Biochemist: The target is a DUF2147 domain-containing protein from an unclassified Helicobacter: MKIIIYLIIFAMQLFADTKINENDINGIWEIPEEIEGFASIGEIFTQDKIAHAYAFAYAKKAGDKLVPRILDDENKNANNLKGKIFLSNLEFNGKKWVNGRIYNPNNGGVYYAEAHLSQDKNTLFIKTSIDSFGIIGITLKWYRIQDTKYTPLNHDEVIMIDELKENK

The starting design is a 72-residue minibinder: MDFEKLVDEAYELARNPQSDRKRKRAVRFAKSQGVSAKKRKEIVRLLKKLHGLLNGLVTREQAEAVVDFVVN

Predicted complex (target, then binder):
Amino acid sequence: MKIIIYLIIFAMQLFADTKINENDINGIWEIPEEIEGFASIGEIFTQDKIAHAYAFAYAKKAGDKLVPRILDDENKNANNLKGKIFLSNLEFNGKKWVNGRIYNPNNGGVYYAEAHLSQDKNTLFIKTSIDSFGIIGITLKWYRIQDTKYTPLNHDEVIMIDELKENK
Amino acid sequence: MDFEKLVDEAYELARNPQSDRKRKRAVRFAKSQGVSAKKRKEIVRLLKKLHGLLNGLVTREQAEAVVDFVVN
Repeated sequence: MKIIIYLIIFAMQLFADTKINENDINGIWEIPEEIEGFASIGEIFTQDKIAHAYAFAYAKKAGDKLVPRILDDENKNANNLKGKIFLSNLEFNGKKWVNGRIYNPNNGGVYYAEAHLSQDKNTLFIKTSIDSFGIIGITLKWYRIQDTKYTPLNHDEVIMIDELKENK
Repeated sequence: MDFEKLVDEAYELARNPQSDRKRKRAVRFAKSQGVSAKKRKEIVRLLKKLHGLLNGLVTREQAEAVVDFVVN
């Protein structure tokens, strides 16, 4: 009985000490697509304290697994984001990433973005809004991928999508 | 100002922003309520962006928030 109590107390202390750092957002992410069962695969990386996201691969869900998907020319919206930064200007404030802008290829819109990580750092919540206060919109969920078979692009091959180069 | 009717018009437009009839009706009513041309254009623009963000599944509460954000 006493040993079980010590294990419970120890486990509770581990949960209480999770800290979020500036580079925790970096990595490979599953980005669910509008059509259920499909996902883009992207990388978030940080340069000069600014986090950016771009897509480089695509997948289909088969049960719990992601299976590679090849987009043909007829899927122009998804293909338009390959190698292009579509979420940018994310600044870490010690707790979350703020001041972001996100491009939606399905309607051509640019929205405000603010992101935070789950305590285990494996879910990214992106509050996407039409207003600068983050009130009118939706929260997107991206899921971290630990699989080493995804190879991101060299960052010198990645460019900002034109729509994000325009202010407002 | 009849805020509730302004929201009703905005909500109908947000759900079908390509409708010229709904846009013209919403703009005419907003003008009758003293909403400036600049604010009317902004409401229409934001409702179209909201429609796109939510894939057409705009709620009346969200349309209300757009109207409130711009006019108040």

How does it sit on the target?

Structural biologist: These structures and binding effects are all computed, not measured, and may be mistaken. On the binder's third helix, L46 and L50 rest against target I130, with L50 also reaching I136, while L53 lies among target Y111, T128, G137 and I138. Binder K49, G52, L53 and N55 supply hydrogen bonds, mostly involving backbone atoms. On the fourth helix, A65 and V66 meet target I136, and F69 lies against target D131 and F133.

Biochemist: With that as the baseline, what does F69L do?

Structural biologist: It is predicted to boost binding. Leucine keeps the contact with target F133 and gives up the one with D131. A smaller hydrophobic side chain may fit this spot more easily than a rigid ring. This mutant becomes the baseline.

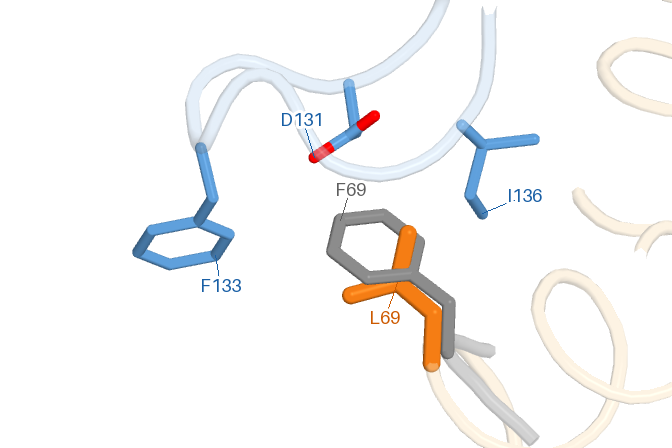
F69L beside target D131, F133 and I136, with the old side chain gray, the new one orange and target residues blue. The close-ups each come from a single predicted structure, whose polar contacts are dashed; the description keeps to bonds found in a majority of the models.

Biochemist: What about L53A, in the third helix?

Structural biologist: That is predicted to diminish binding sharply. Leucine touches target Y111, T128, G137 and I138, whereas the mutant has no reliable placement on the target. Alanine's methyl group is probably too small to fill that space, so leucine stays.

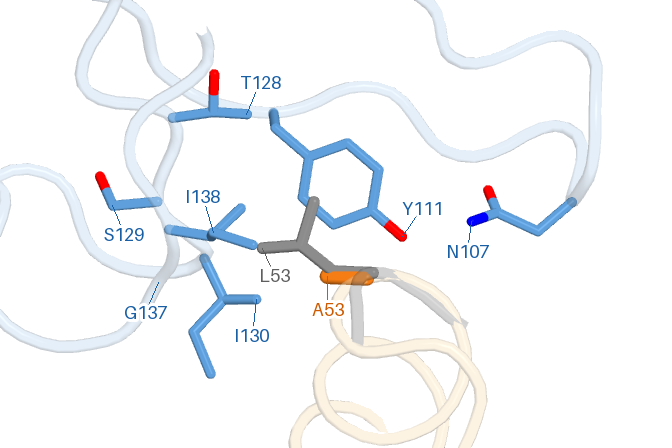
L53A overlaid on the baseline pose, near target Y111, T128, G137 and I138.

Biochemist: And A65L, in the fourth helix?

Structural biologist: Predicted binding is essentially unchanged. Both side chains touch target I136, and leucine's extra carbons find no new partner. The baseline keeps alanine.

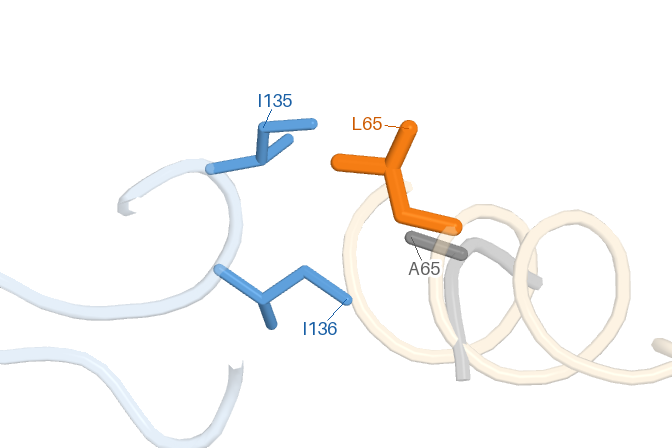
A65L next to target I135 and I136.

Biochemist: How does L53R fare?

Structural biologist: The change is predicted to diminish binding greatly and is dropped. No dependable bound arrangement emerges. Leucine's largely nonpolar surroundings, including target Y111 and I138, would presumably offer little compensation for burying a charge.

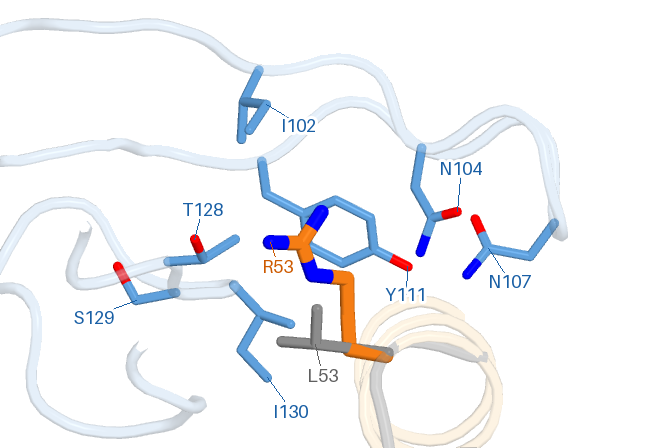
L53R superimposed on the baseline pose, with target Y111, T128 and I130.

Biochemist: What happens with L69Y?

Structural biologist: Tyrosine is predicted to diminish binding, so L69 remains. It touches target D131 as well as leucine's partner F133, just as the original phenylalanine does. That suggests a ring fits less well here despite its wider reach.

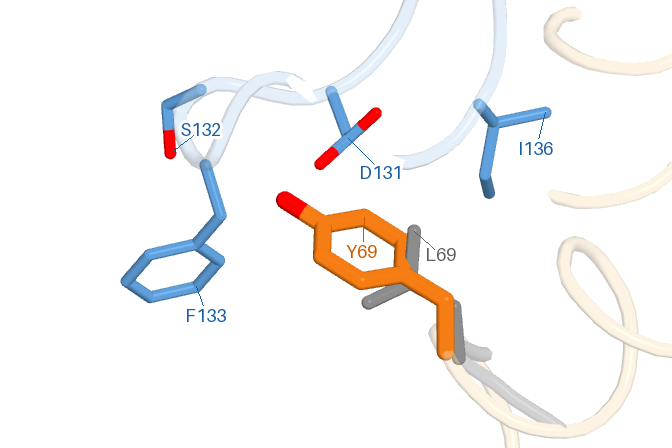
L69Y alongside target D131, S132, F133 and I136.

Biochemist: And L53M?

Structural biologist: Binding is predicted to stay about level. Methionine keeps leucine's contacts and adds target S129 and I130. Elsewhere, binder L69 picks up target D131, while binder L54 loses target I138. These shifts may offset each other, and the baseline stands.

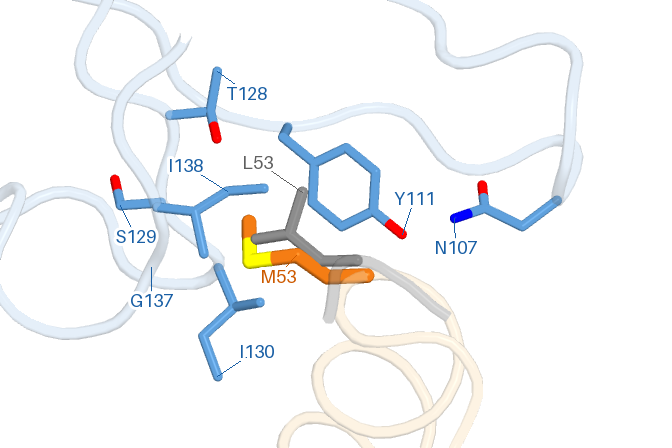
L53M among target Y111, T128, S129, I130, G137 and I138.

Biochemist: What does L46I do in the third helix?

Structural biologist: It is predicted to diminish binding severely. Leucine leans on target I130, but with its isomer the binder cannot be placed with confidence. Isoleucine branches closer to the backbone, which might disturb the helix or its packing, though there are no contacts to confirm that. L46 stays.

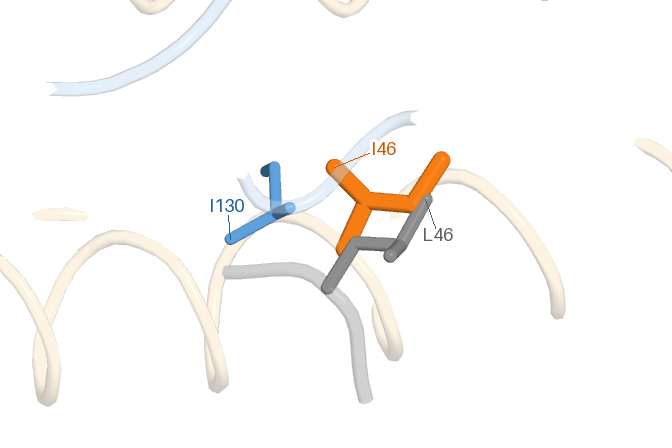
L46I beside target I130.

Biochemist: How about G52Q, further along that helix?

Structural biologist: This change is predicted to boost binding. Glycine offers only a backbone hydrogen bond to target N107. Glutamine keeps it, lies against N107 and hydrogen-bonds to target Y111, which plausibly explains the gain. Nearby, binder L53 trades target T128 for I130, and binder L69 gains target D131. Binder K49 loses its backbone bond to target Y111, and binder L54 leaves target I138. The baseline now carries F69L and G52Q.

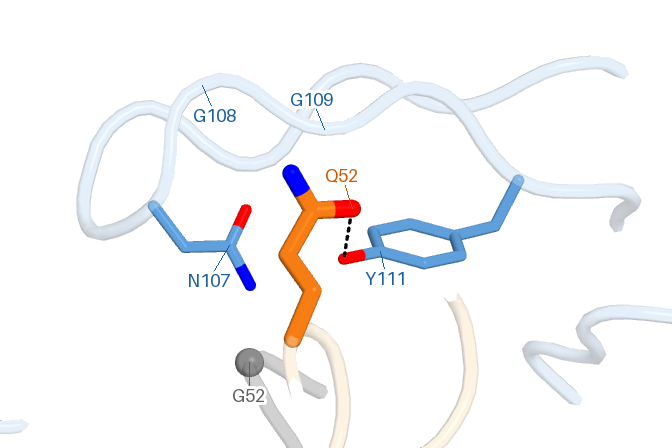
G52Q with target N107, G108, G109 and Y111.

Biochemist: What is the effect of L46R?

Structural biologist: Arginine is predicted to diminish binding strongly and is not kept. It still touches target I130 and adds a hydrogen bond to that residue's backbone. However, binder Q52 loses its bond to target Y111, amid other shifts in packing. The new bond may not repay the cost of putting a charge against a hydrophobic side chain.

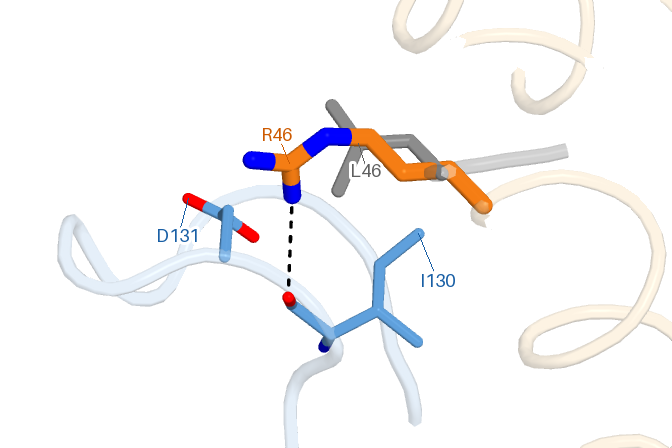
L46R near target I130 and D131.

Biochemist: And L46W?

Structural biologist: That too is predicted to diminish binding greatly. Tryptophan extends from target I130 to D131 and I136, and binder N55 gains a bond to target E34. But binder L69 loses target D131 and F133, and binder L53 loses target I130. The bulky ring seems to displace its neighbours, so leucine remains.

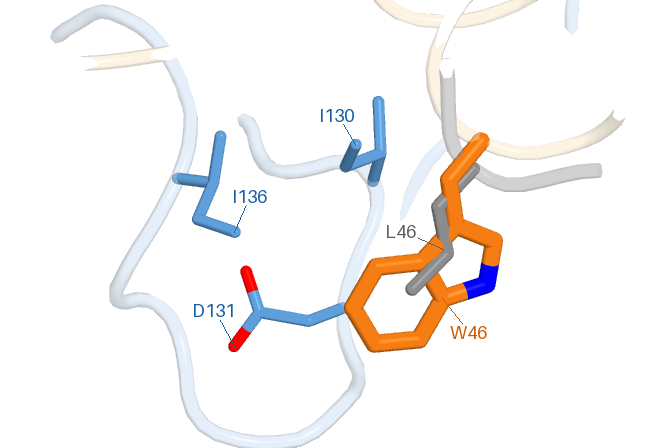
L46W with target I130, D131 and I136.

Biochemist: What does Q52E do?

Structural biologist: It is predicted to diminish binding. The backbone bond to target N107 survives, but the packing against N107 and the bond to target Y111 disappear. Glutamate has nearly glutamine's shape, so its charge or its lack of a side-chain hydrogen-bond donor is the likely cause. Q52 stays.

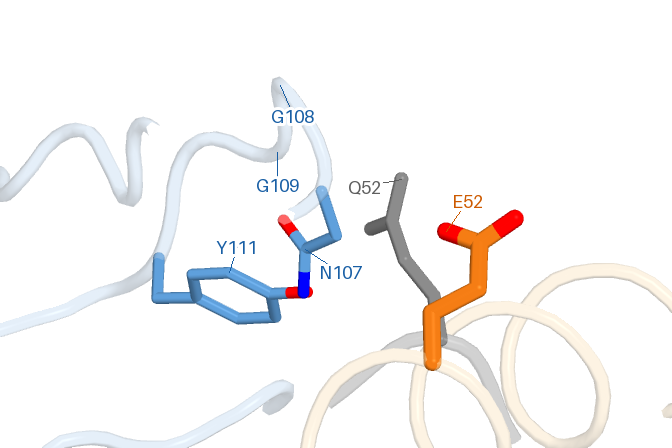
Q52E beside target N107, G108, G109 and Y111.

Biochemist: How does L53Y come out?

Structural biologist: Tyrosine is predicted to diminish binding steeply and is set aside. Leucine nestles among target Y111, I130, G137 and I138, while this mutant has no trustworthy bound model. The space may be too tight for a rigid ring.

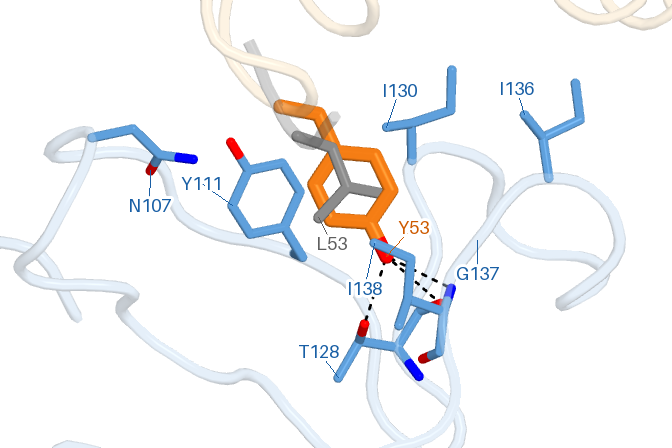
L53Y amid target Y111, I130, G137 and I138.

Biochemist: And L69N?

Structural biologist: The change is predicted to diminish binding sharply. In this baseline, leucine touches target D131, F133 and I136, whereas asparagine makes no lasting contact. It is probably too short and polar to cover that patch, and leucine is retained.

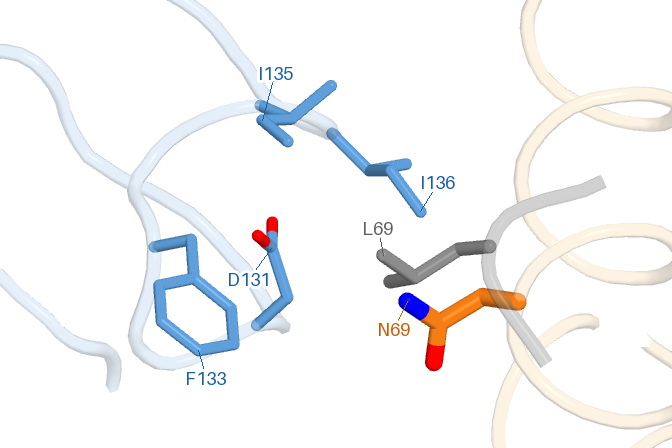
L69N near target D131, F133, I135 and I136.

Biochemist: What about L46Q?

Structural biologist: Glutamine is predicted to diminish binding greatly, leaving the baseline as it is. It touches target I130 as leucine does, but the interface shifts much as with arginine: binder Q52 loses its bond to target Y111, and binder L53 moves from target I130 to T128. Position 46 appears to need both leucine's shape and its nonpolar character.

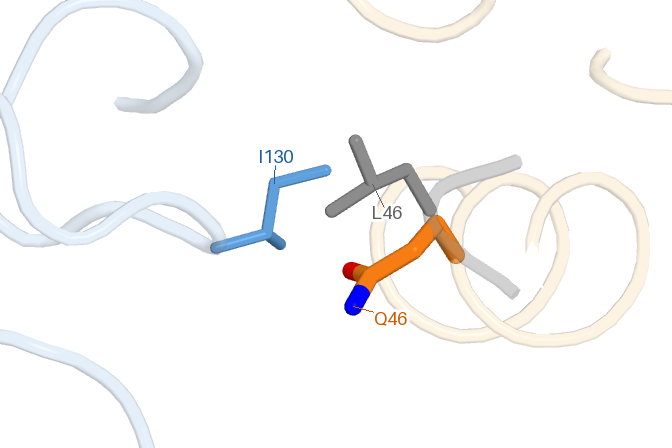
L46Q next to target I130.

Biochemist: What does L53M do now that Q52 is present?

Structural biologist: Here it is predicted to boost binding. Methionine keeps the backbone bond to target Y111 and the contacts with Y111, I130 and G137, adding T128 and S129 while releasing I138. Binder L50 also loses target I136. A flexible, unbranched chain may follow this surface more closely. The same change is neutral with glycine at 52, so its benefit appears to depend on Q52. M53 joins the baseline.

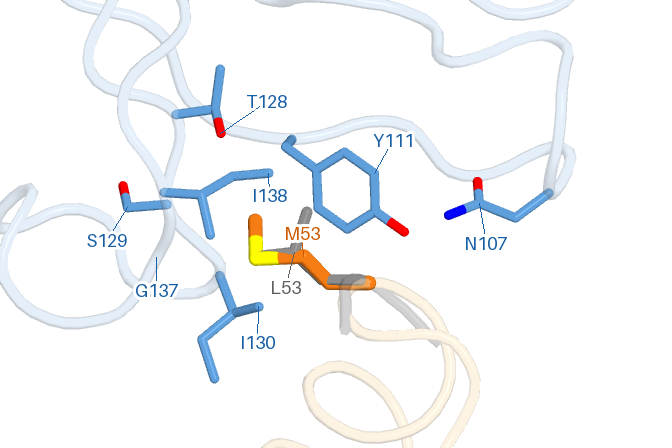
L53M in the Q52 background, with target Y111, T128, S129, I130 and G137.

Biochemist: And L69F, restoring the starting residue?

Structural biologist: The reversal is predicted to diminish binding strongly, so L69 stays. Phenylalanine keeps target D131, F133 and I136 and adds I135, so the contacts alone do not explain the drop. It does agree with the earlier preference for leucine over rings.

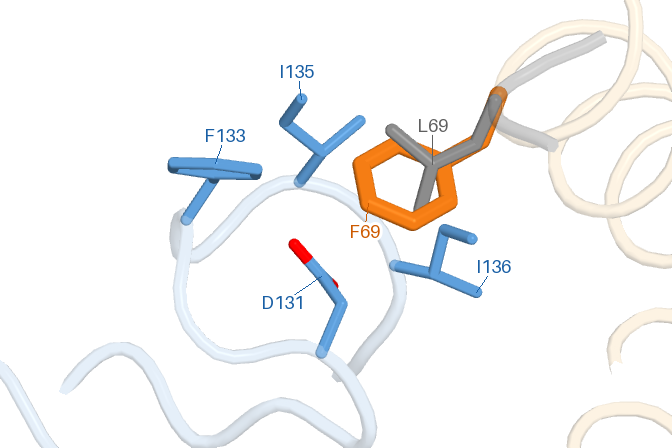
L69F against target D131, F133, I135 and I136.

Biochemist: What happens with V66W, in the fourth helix?

Structural biologist: Tryptophan is predicted to diminish binding severely. Valine sits against target I136, and the mutant finds no convincing position on the target. So large a side chain might hold the helix away from the surface. Valine is kept.

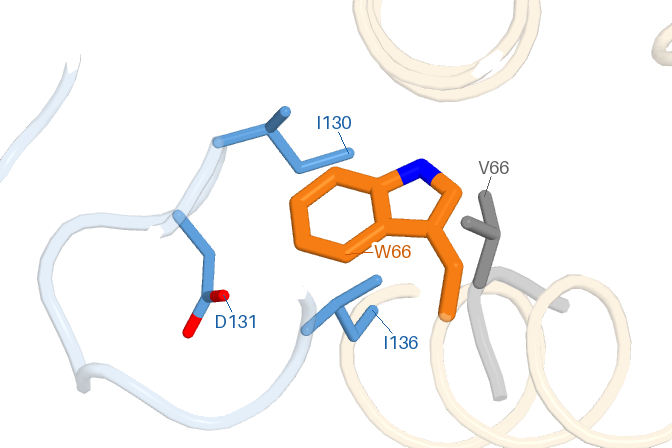
V66W near target I130, D131 and I136.

Biochemist: How about L69Q?

Structural biologist: It is predicted to diminish binding and is not carried forward. Glutamine touches target D131 and hydrogen-bonds to it, but gives up leucine's contacts with F133 and I136. The polar bond seems a poor exchange for that hydrophobic packing.

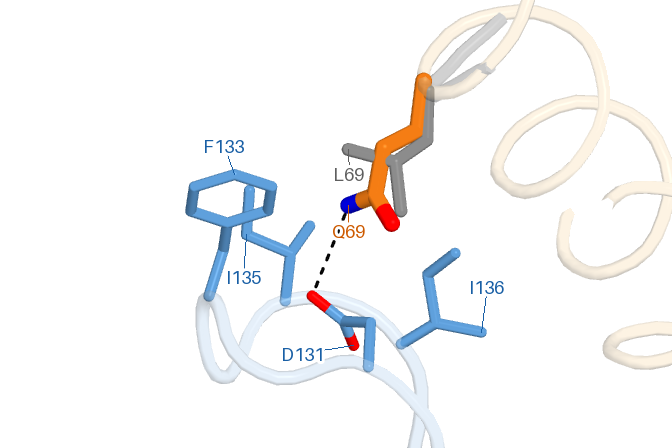
L69Q beside target D131, F133, I135 and I136.

Biochemist: And Q52D?

Structural biologist: Aspartate is predicted to diminish binding, so glutamine remains. As with glutamate, only the backbone bond to target N107 persists. Binder M53 also loses its backbone bond to target Y111, and packing around target I136 and I138 rearranges. A short, charged side chain apparently cannot stand in for the neutral amide.

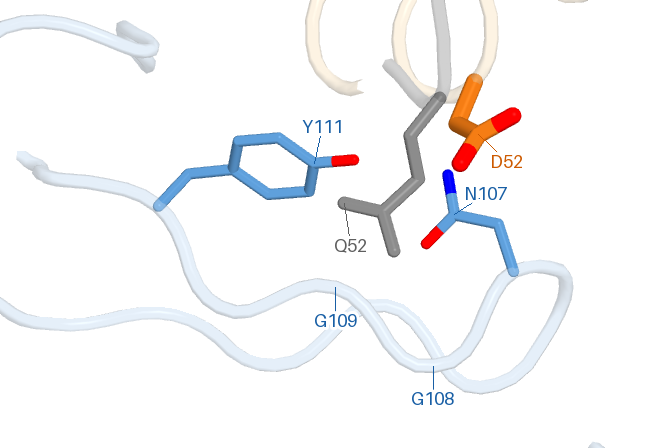
Q52D with target N107, G108, G109 and Y111.

Biochemist: Which design comes out best overall?

Structural biologist: The one carrying G52Q, L53M and F69L. Together they are predicted to boost binding greatly over the start, and the interface is modelled with confidence.

Its sequence is: MDFEKLVDEAYELARNPQSDRKRKRAVRFAKSQGVSAKKRKEIVRLLKKLHQMLNGLVTREQAEAVVDLVVN

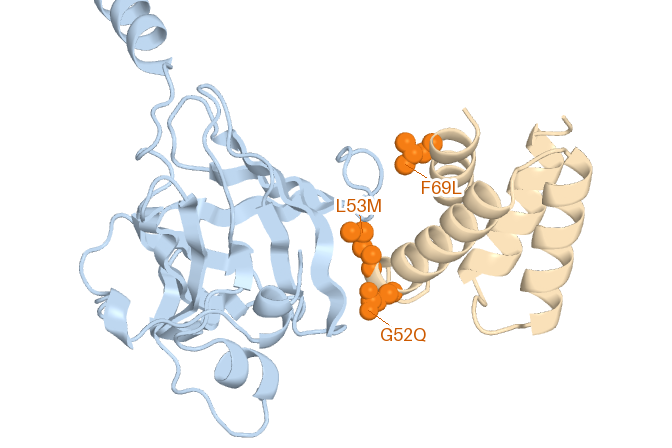
The final complex, with the target pale blue, the binder pale orange and the side chains from G52Q, L53M and F69L as orange spheres.

Biochemist: So what does this target want from a binder?

Structural biologist: The predictions favor closely fitted hydrophobic side chains with hydrogen bonds alongside. On the third helix, L46 and L50 cover target I130, and position 46 tolerates none of the replacements tried. Binder K49 bonds to the backbone of target V110. A neutral glutamine at 52 engages target N107 and Y111, and with it present, methionine is preferred at 53, reaching from target Y111 to T128, S129 and I130.

On the fourth helix, A65 and V66 meet target I136, with no gain from leucine at 65. Leucine at 69 best suits the patch around target F133.

The predictions argue against aromatic rings at 46, 53, 66 and 69, arginine at 46 or 53, alanine at 53, amides at 46 or 69, and acids at 52. Shape and chemistry appear to matter more here than simply touching more of the target.